# Minibinder design against an Imm26 family immunity protein

The target is an Imm26 family immunity protein from *Streptomyces phaeochromogenes*.

Target sequence: MPLKRMKGQRRSHHVGDVFALRLEDSAYRFGRIVKIGESGPRGRFPGGILAYVYDVPAEAPEPDPGVLTPDRLLMPPFFTMNWAWNKGYFRTVAHEDLDPTHLLKQHCFYDASTDGYVDENDDLLPRRVEPCG

Starting binder: MRLDGAETKRATVDGNTVYVTAFRDEDTGEFLYIIDVDDDDDDDVDPDAKPTIVDENTVILSFEFKGKEIRLIFDLSKFKF

All structures and binding outcomes here are computed predictions, not measurements.

## Round 1

The starting binder is the first template. A variant with lysine in place of Leu3, isoleucine for Leu32, asparagine for Asp36 and proline for Asp41 is predicted to associate far less readily. No reliable complex emerges. Leu3 packs against target Leu74 and Met75 in the template, so a charge may be unwelcome there, though any of the mutations could be responsible.

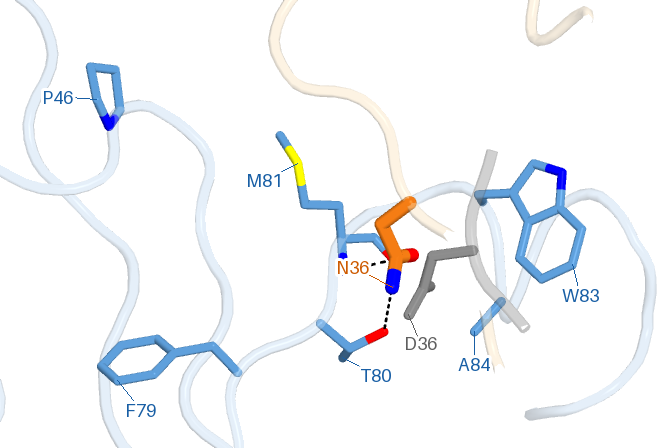
Asparagine in place of Asp36 near target Thr80 and Met81, with the old side chain gray, the new one orange and target residues blue. Each close-up shows one of several predicted models, with close polar atoms joined by dashes; some don't hold up in repeat predictions, and the text doesn't count them.

## Round 2

With glutamate in place of Arg2 and histidine for Asp40, binding is likely to be much poorer. The model finds no convincing placement. Both original loop residues only graze the target, so their contacts do not explain the loss.

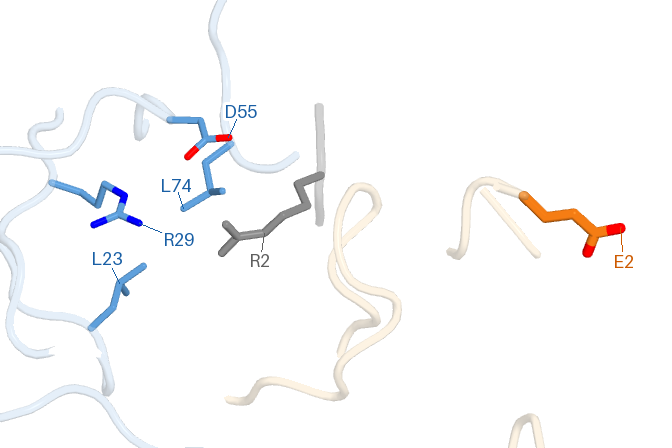
Glutamate in place of Arg2, overlaid on the template's pose, near target Arg29, Asp55 and Leu74.

## Round 3

If the binder takes aspartate in place of Glu30, alanine for Val37, leucine for Asp39 and alanine for Asp40, engagement will likely be impaired. Ala37 still meets target Trp83, but offers less nonpolar surface. Binder Tyr33 also loses its backbone hydrogen bond to target Met1.

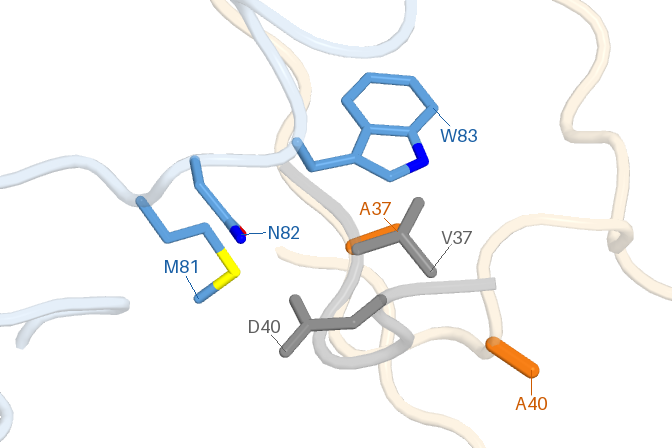
Alanine in place of Val37 and Asp40, near target Met81, Asn82 and Trp83.

## Round 4

The predicted affinity with phenylalanine in place of Leu3 and tyrosine for Asp43 exceeds the template's. Phe3 keeps the backbone hydrogen bond to target Leu74 and presents a larger hydrophobic face to Leu74 and Met75. The Tyr43 backbone gains a hydrogen bond to target Trp83. Either mutation may help, and both enter the template.

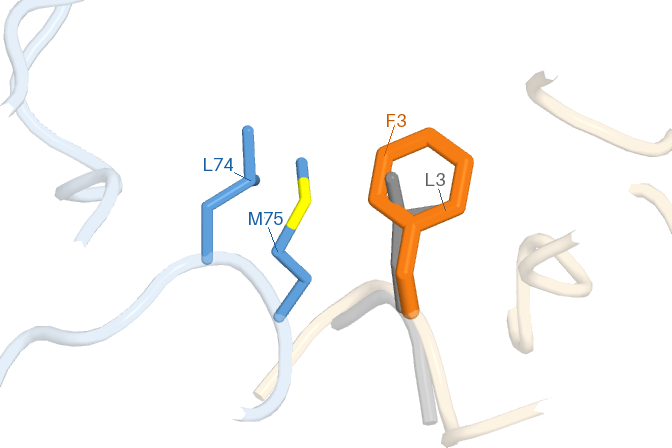
Phenylalanine in place of Leu3, beside target Leu74 and Met75.

## Round 5

A variant with serine in place of Asp36 and proline for Asp40 is expected to associate less readily. From the third strand, Asp36 hydrogen-bonds to target Thr80 and the Met81 backbone. Serine, probably too short, retains only packing against Met81, while Pro40 makes no stable contact.

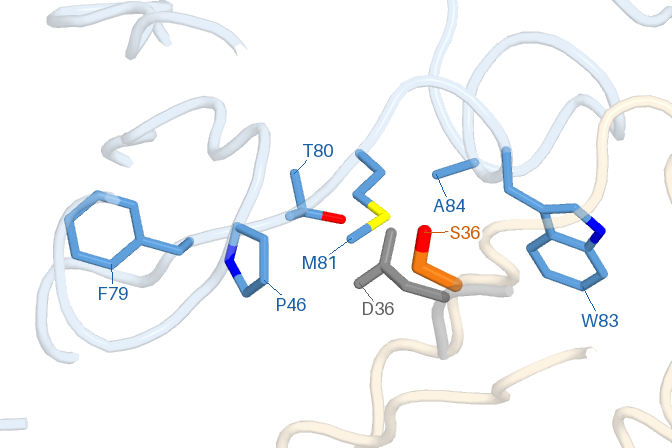
Serine in place of Asp36, near target Pro46, Thr80 and Met81.

## Round 6

With glycine in place of Ala6, proline for Asp40 and aspartate for Tyr43, binding is likely to be better. The restored Asp43 forms a salt bridge with target Lys87. The backbones of binder Pro40 and Asp42 gain hydrogen bonds to target Asn86 and Trp83, respectively, perhaps because proline stiffens the loop. Gly6, like alanine, only brushes the target. This variant becomes the template.

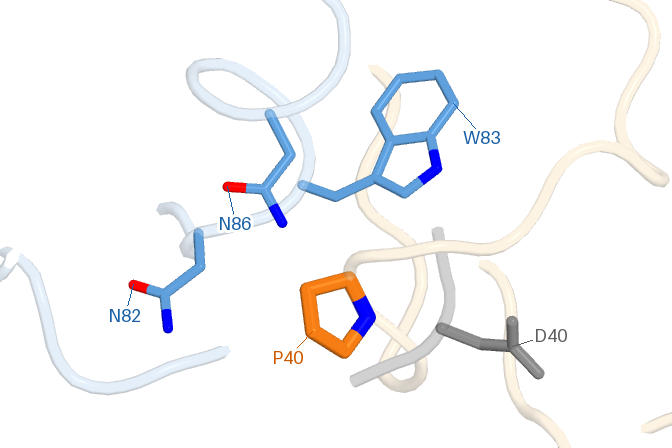
Proline in place of Asp40, near target Asn82, Trp83 and Asn86.

## Round 7

If the binder takes threonine in place of Asp38 and asparagine for Phe81, engagement will likely be preserved. Position 38 stays peripheral. The terminal Asn81 adds hydrogen bonds to target Arg128 and the Cys132 backbone, yet these bring no clear predicted benefit, and the template stands.

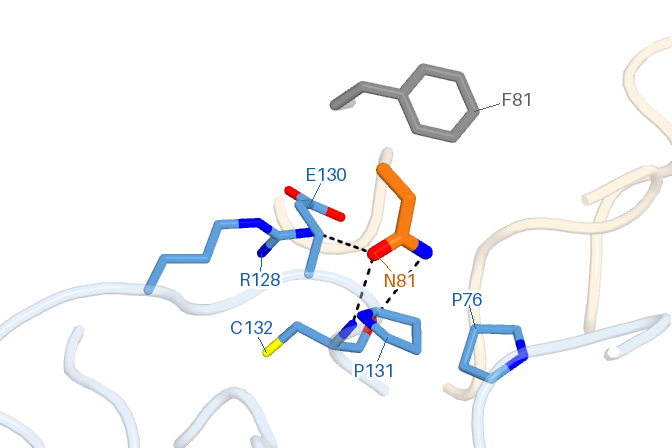
Asparagine in place of Phe81, near target Arg128, Glu130, Pro131 and Cys132.

## Round 8

The predicted affinity with threonine in place of Ile34, glycine for Asp38, isoleucine for Asp39 and proline for Asp43 trails the template's by far. No dependable pose is found. Threonine is a smaller, more polar partner for target Phe78 and Phe90, against which Ile34 packs, and proline cannot form the salt bridge to target Lys87. Both changes may contribute.

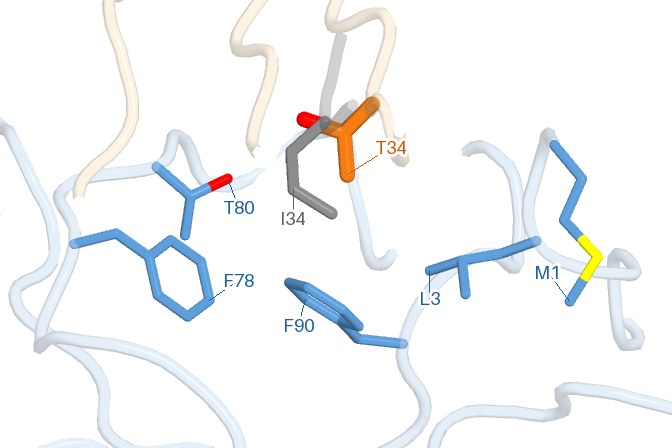
Threonine in place of Ile34, near target Phe78, Thr80 and Phe90.

## Round 9

A variant with arginine in place of Ile35, isoleucine for Asp41 and Ala49, and leucine for Lys80 is predicted to associate far less readily. Its placement is too uncertain to read. Plausible costs are the loss of Ile35's nonpolar contact with target Trp83 and of Asp41's salt bridge with target Arg10.

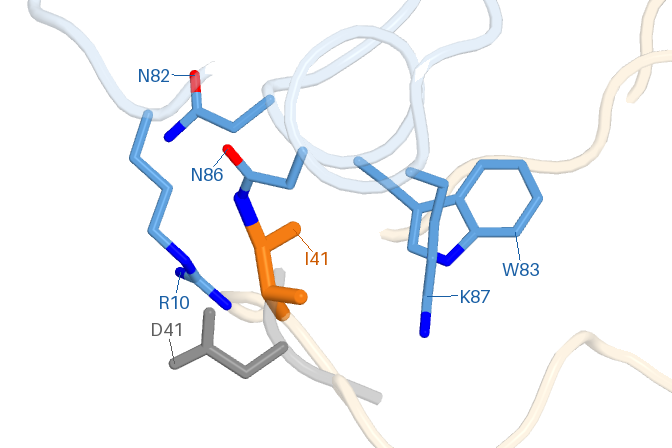
Isoleucine in place of Asp41, near target Arg10, Asn86 and Lys87.

## Round 10

With alanine in place of Asp42, asparagine for Asp48 and Phe81, and lysine for Ile53, binding is likely to be better. Ala42 keeps the backbone hydrogen bonds to target Trp83 and Lys87, which need no carboxylate. The other mutated residues make little or no contact. Elsewhere, binder Met1 gains packing on target Leu74, and binder Thr8 and Tyr19 on target Phe45. No single mutation can be credited, and all pass into the template.

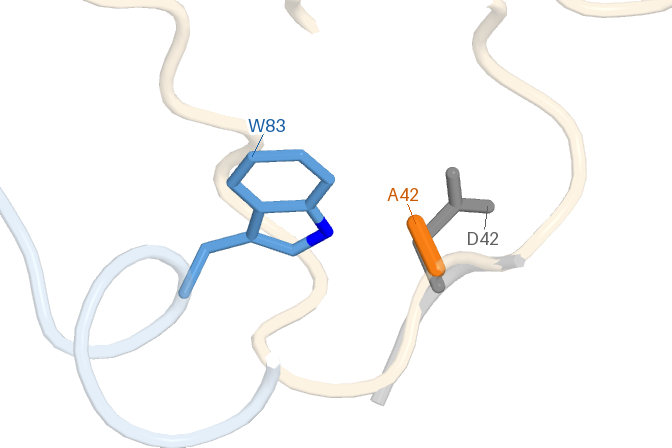
Alanine in place of Asp42, beside target Trp83.

## Round 11

If the binder takes glutamate in place of Arg2 and leucine for Tyr33, engagement will likely be impaired. Glutamate removes a like-charge pairing with target Arg29, but loses the backbone hydrogen bond and most packing with target Leu74. Leu33 gives up tyrosine's hydrogen bond to target Met1 and its close fit against Met1 and Pro2. These losses seem to outweigh any electrostatic relief.

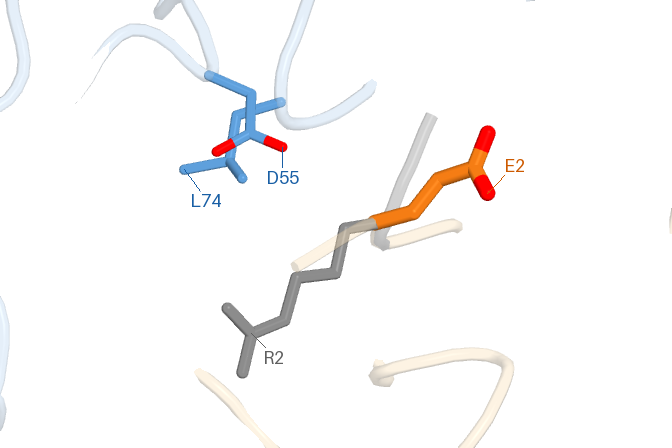
Glutamate in place of Arg2, near target Asp55 and Leu74.

## Round 12

The predicted affinity with arginine in place of Tyr33 and tryptophan for Asn81 falls short of the template's. Arg33 bonds to target Met1 through its backbone but lacks the ring's packing on Met1 and Pro2. Trp81 settles against target Glu130, apparently without compensating.

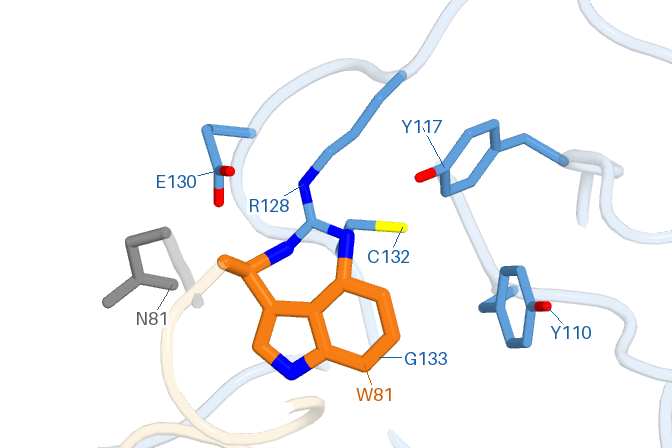
Tryptophan in place of Asn81, near target Tyr110, Arg128 and Glu130.

## Round 13

A variant with phenylalanine in place of Val37 and leucine for Pro40 is expected to associate less readily. Phe37 meets target Trp83, as valine does. Leu40 packs against target Asn82 and Trp83 but loses the backbone hydrogen bond to Asn86, suggesting that loop geometry matters more here than added bulk.

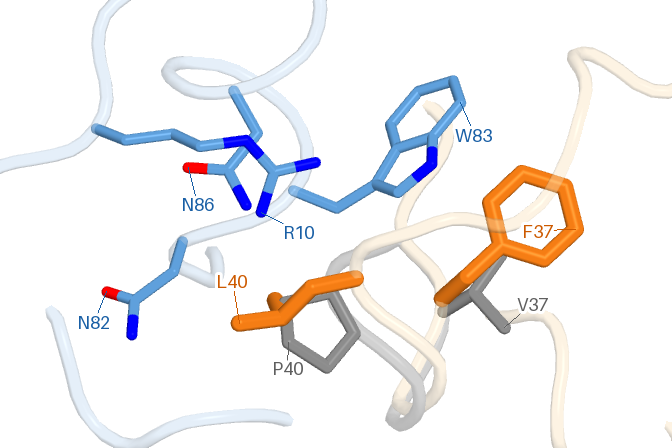
Leucine in place of Pro40 and phenylalanine in place of Val37, near target Asn82, Trp83 and Asn86.

## Round 14

With leucine in place of Gly5 and isoleucine for Pro47, binding is likely to be much poorer. Leu5 adds packing on target Cys132 and Gly133. Ile47 contacts target Trp83, abandoning proline's packing on Tyr89 and backbone hydrogen bond with Met1. Replacing glycine and proline may distort both loops.

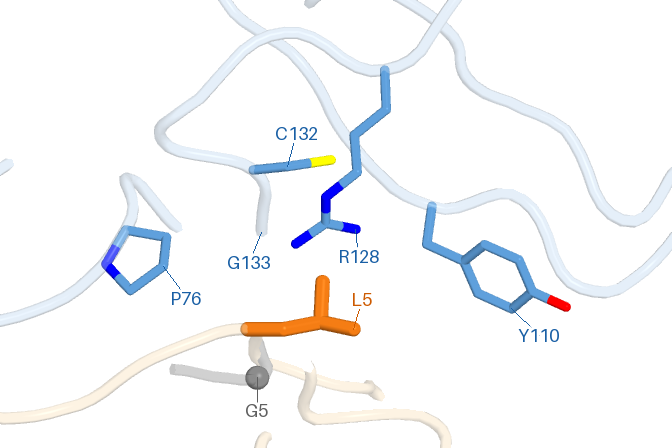
Leucine in place of Gly5, near target Pro76, Cys132 and Gly133.

## Round 15

If the binder takes glycine in place of Tyr19, asparagine for Asp36 and proline for Phe79, engagement will likely be severely impaired. Asn36 retains the hydrogen bonds to target Thr80 and Met81, and Pro79 gains packing on target Tyr110 and Arg128. Suspicion therefore falls on Gly19, which removes the ring lying against target Phe45 and Met81 and may destabilize the binder's second strand.

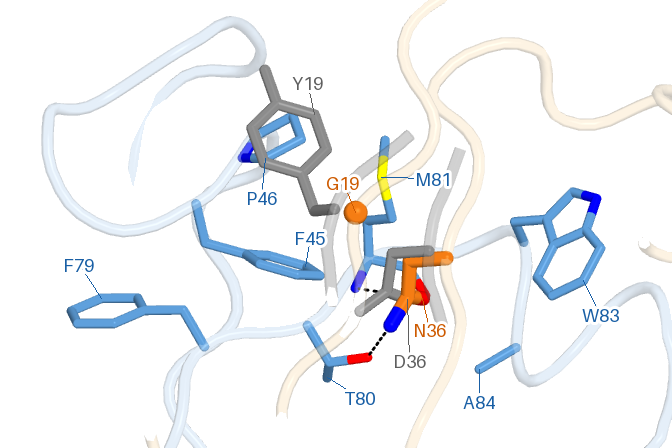
Asparagine in place of Asp36 and glycine in place of Tyr19, near target Phe45, Thr80 and Met81.

## Round 16

The predicted affinity with serine in place of Tyr33, tyrosine for Ile34 and lysine for Asn81 trails the template's. Tyr34 keeps contact with target Phe78 and Phe90 and adds a hydrogen bond to Thr80, while Lys81 rests on target Glu130. However, Ser33 loses the packing on target Met1 and Pro2, and binder Phe23 loses contact with target Phe78.

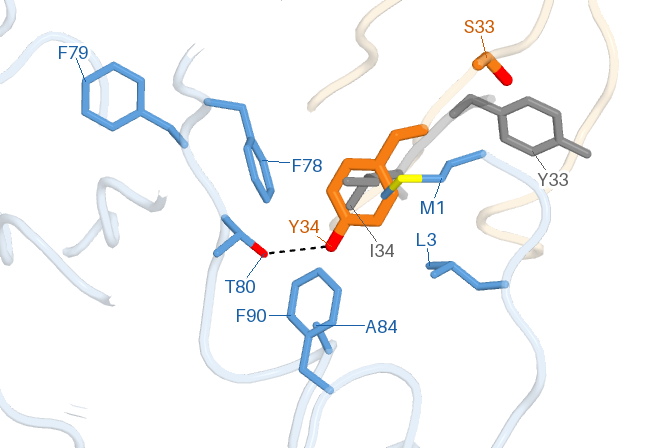
Tyrosine in place of Ile34 and serine in place of Tyr33, near target Met1, Phe78, Thr80 and Phe90.

## The resulting design

The best design comes from round 10 and is predicted to bind far better than the starting binder. It carries Phe3, Gly6, Pro40, Ala42, Asn48, Lys53 and Asn81.

Final binder: MRFDGGETKRATVDGNTVYVTAFRDEDTGEFLYIIDVDDPDADDVDPNAKPTKVDENTVILSFEFKGKEIRLIFDLSKFKN

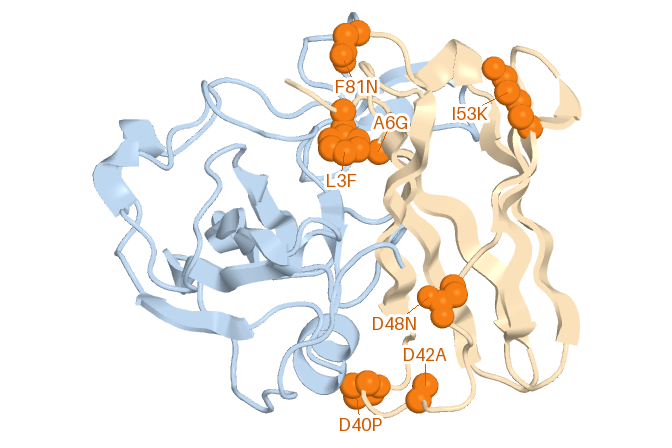
The whole final complex, with the target pale blue, the binder pale orange and side chains differing from the start as orange spheres.

## What the target asks of a binder

The predictions favor broad hydrophobic coverage. Binder Met1, Phe3 and Phe23 cover the target's Leu74 to Phe78 stretch, and Tyr19 lies against target Phe45 and Met81. In the third strand, Tyr33 supplies a ring for target Met1 and Pro2, Ile34 meets target Phe78 and Phe90, and Ile35 and Val37 meet target Trp83.

Polar contacts border this surface. Binder position 36 appears to need a hydrogen-bonding side chain that reaches target Thr80 and Met81, as aspartate does. Acidic residues at 41 and 43 complement target Arg10 and Lys87, while Pro40, Ala42 and Pro47 make backbone hydrogen bonds.

Although no mutation is tested alone, the predictions discourage shrinking or charging the hydrophobic anchors, replacing Tyr33, introducing glutamate at position 2, or exchanging Gly5 and the loop prolines for aliphatic bulk. Extra contacts at the binder's C-terminus bring no evident predicted gain.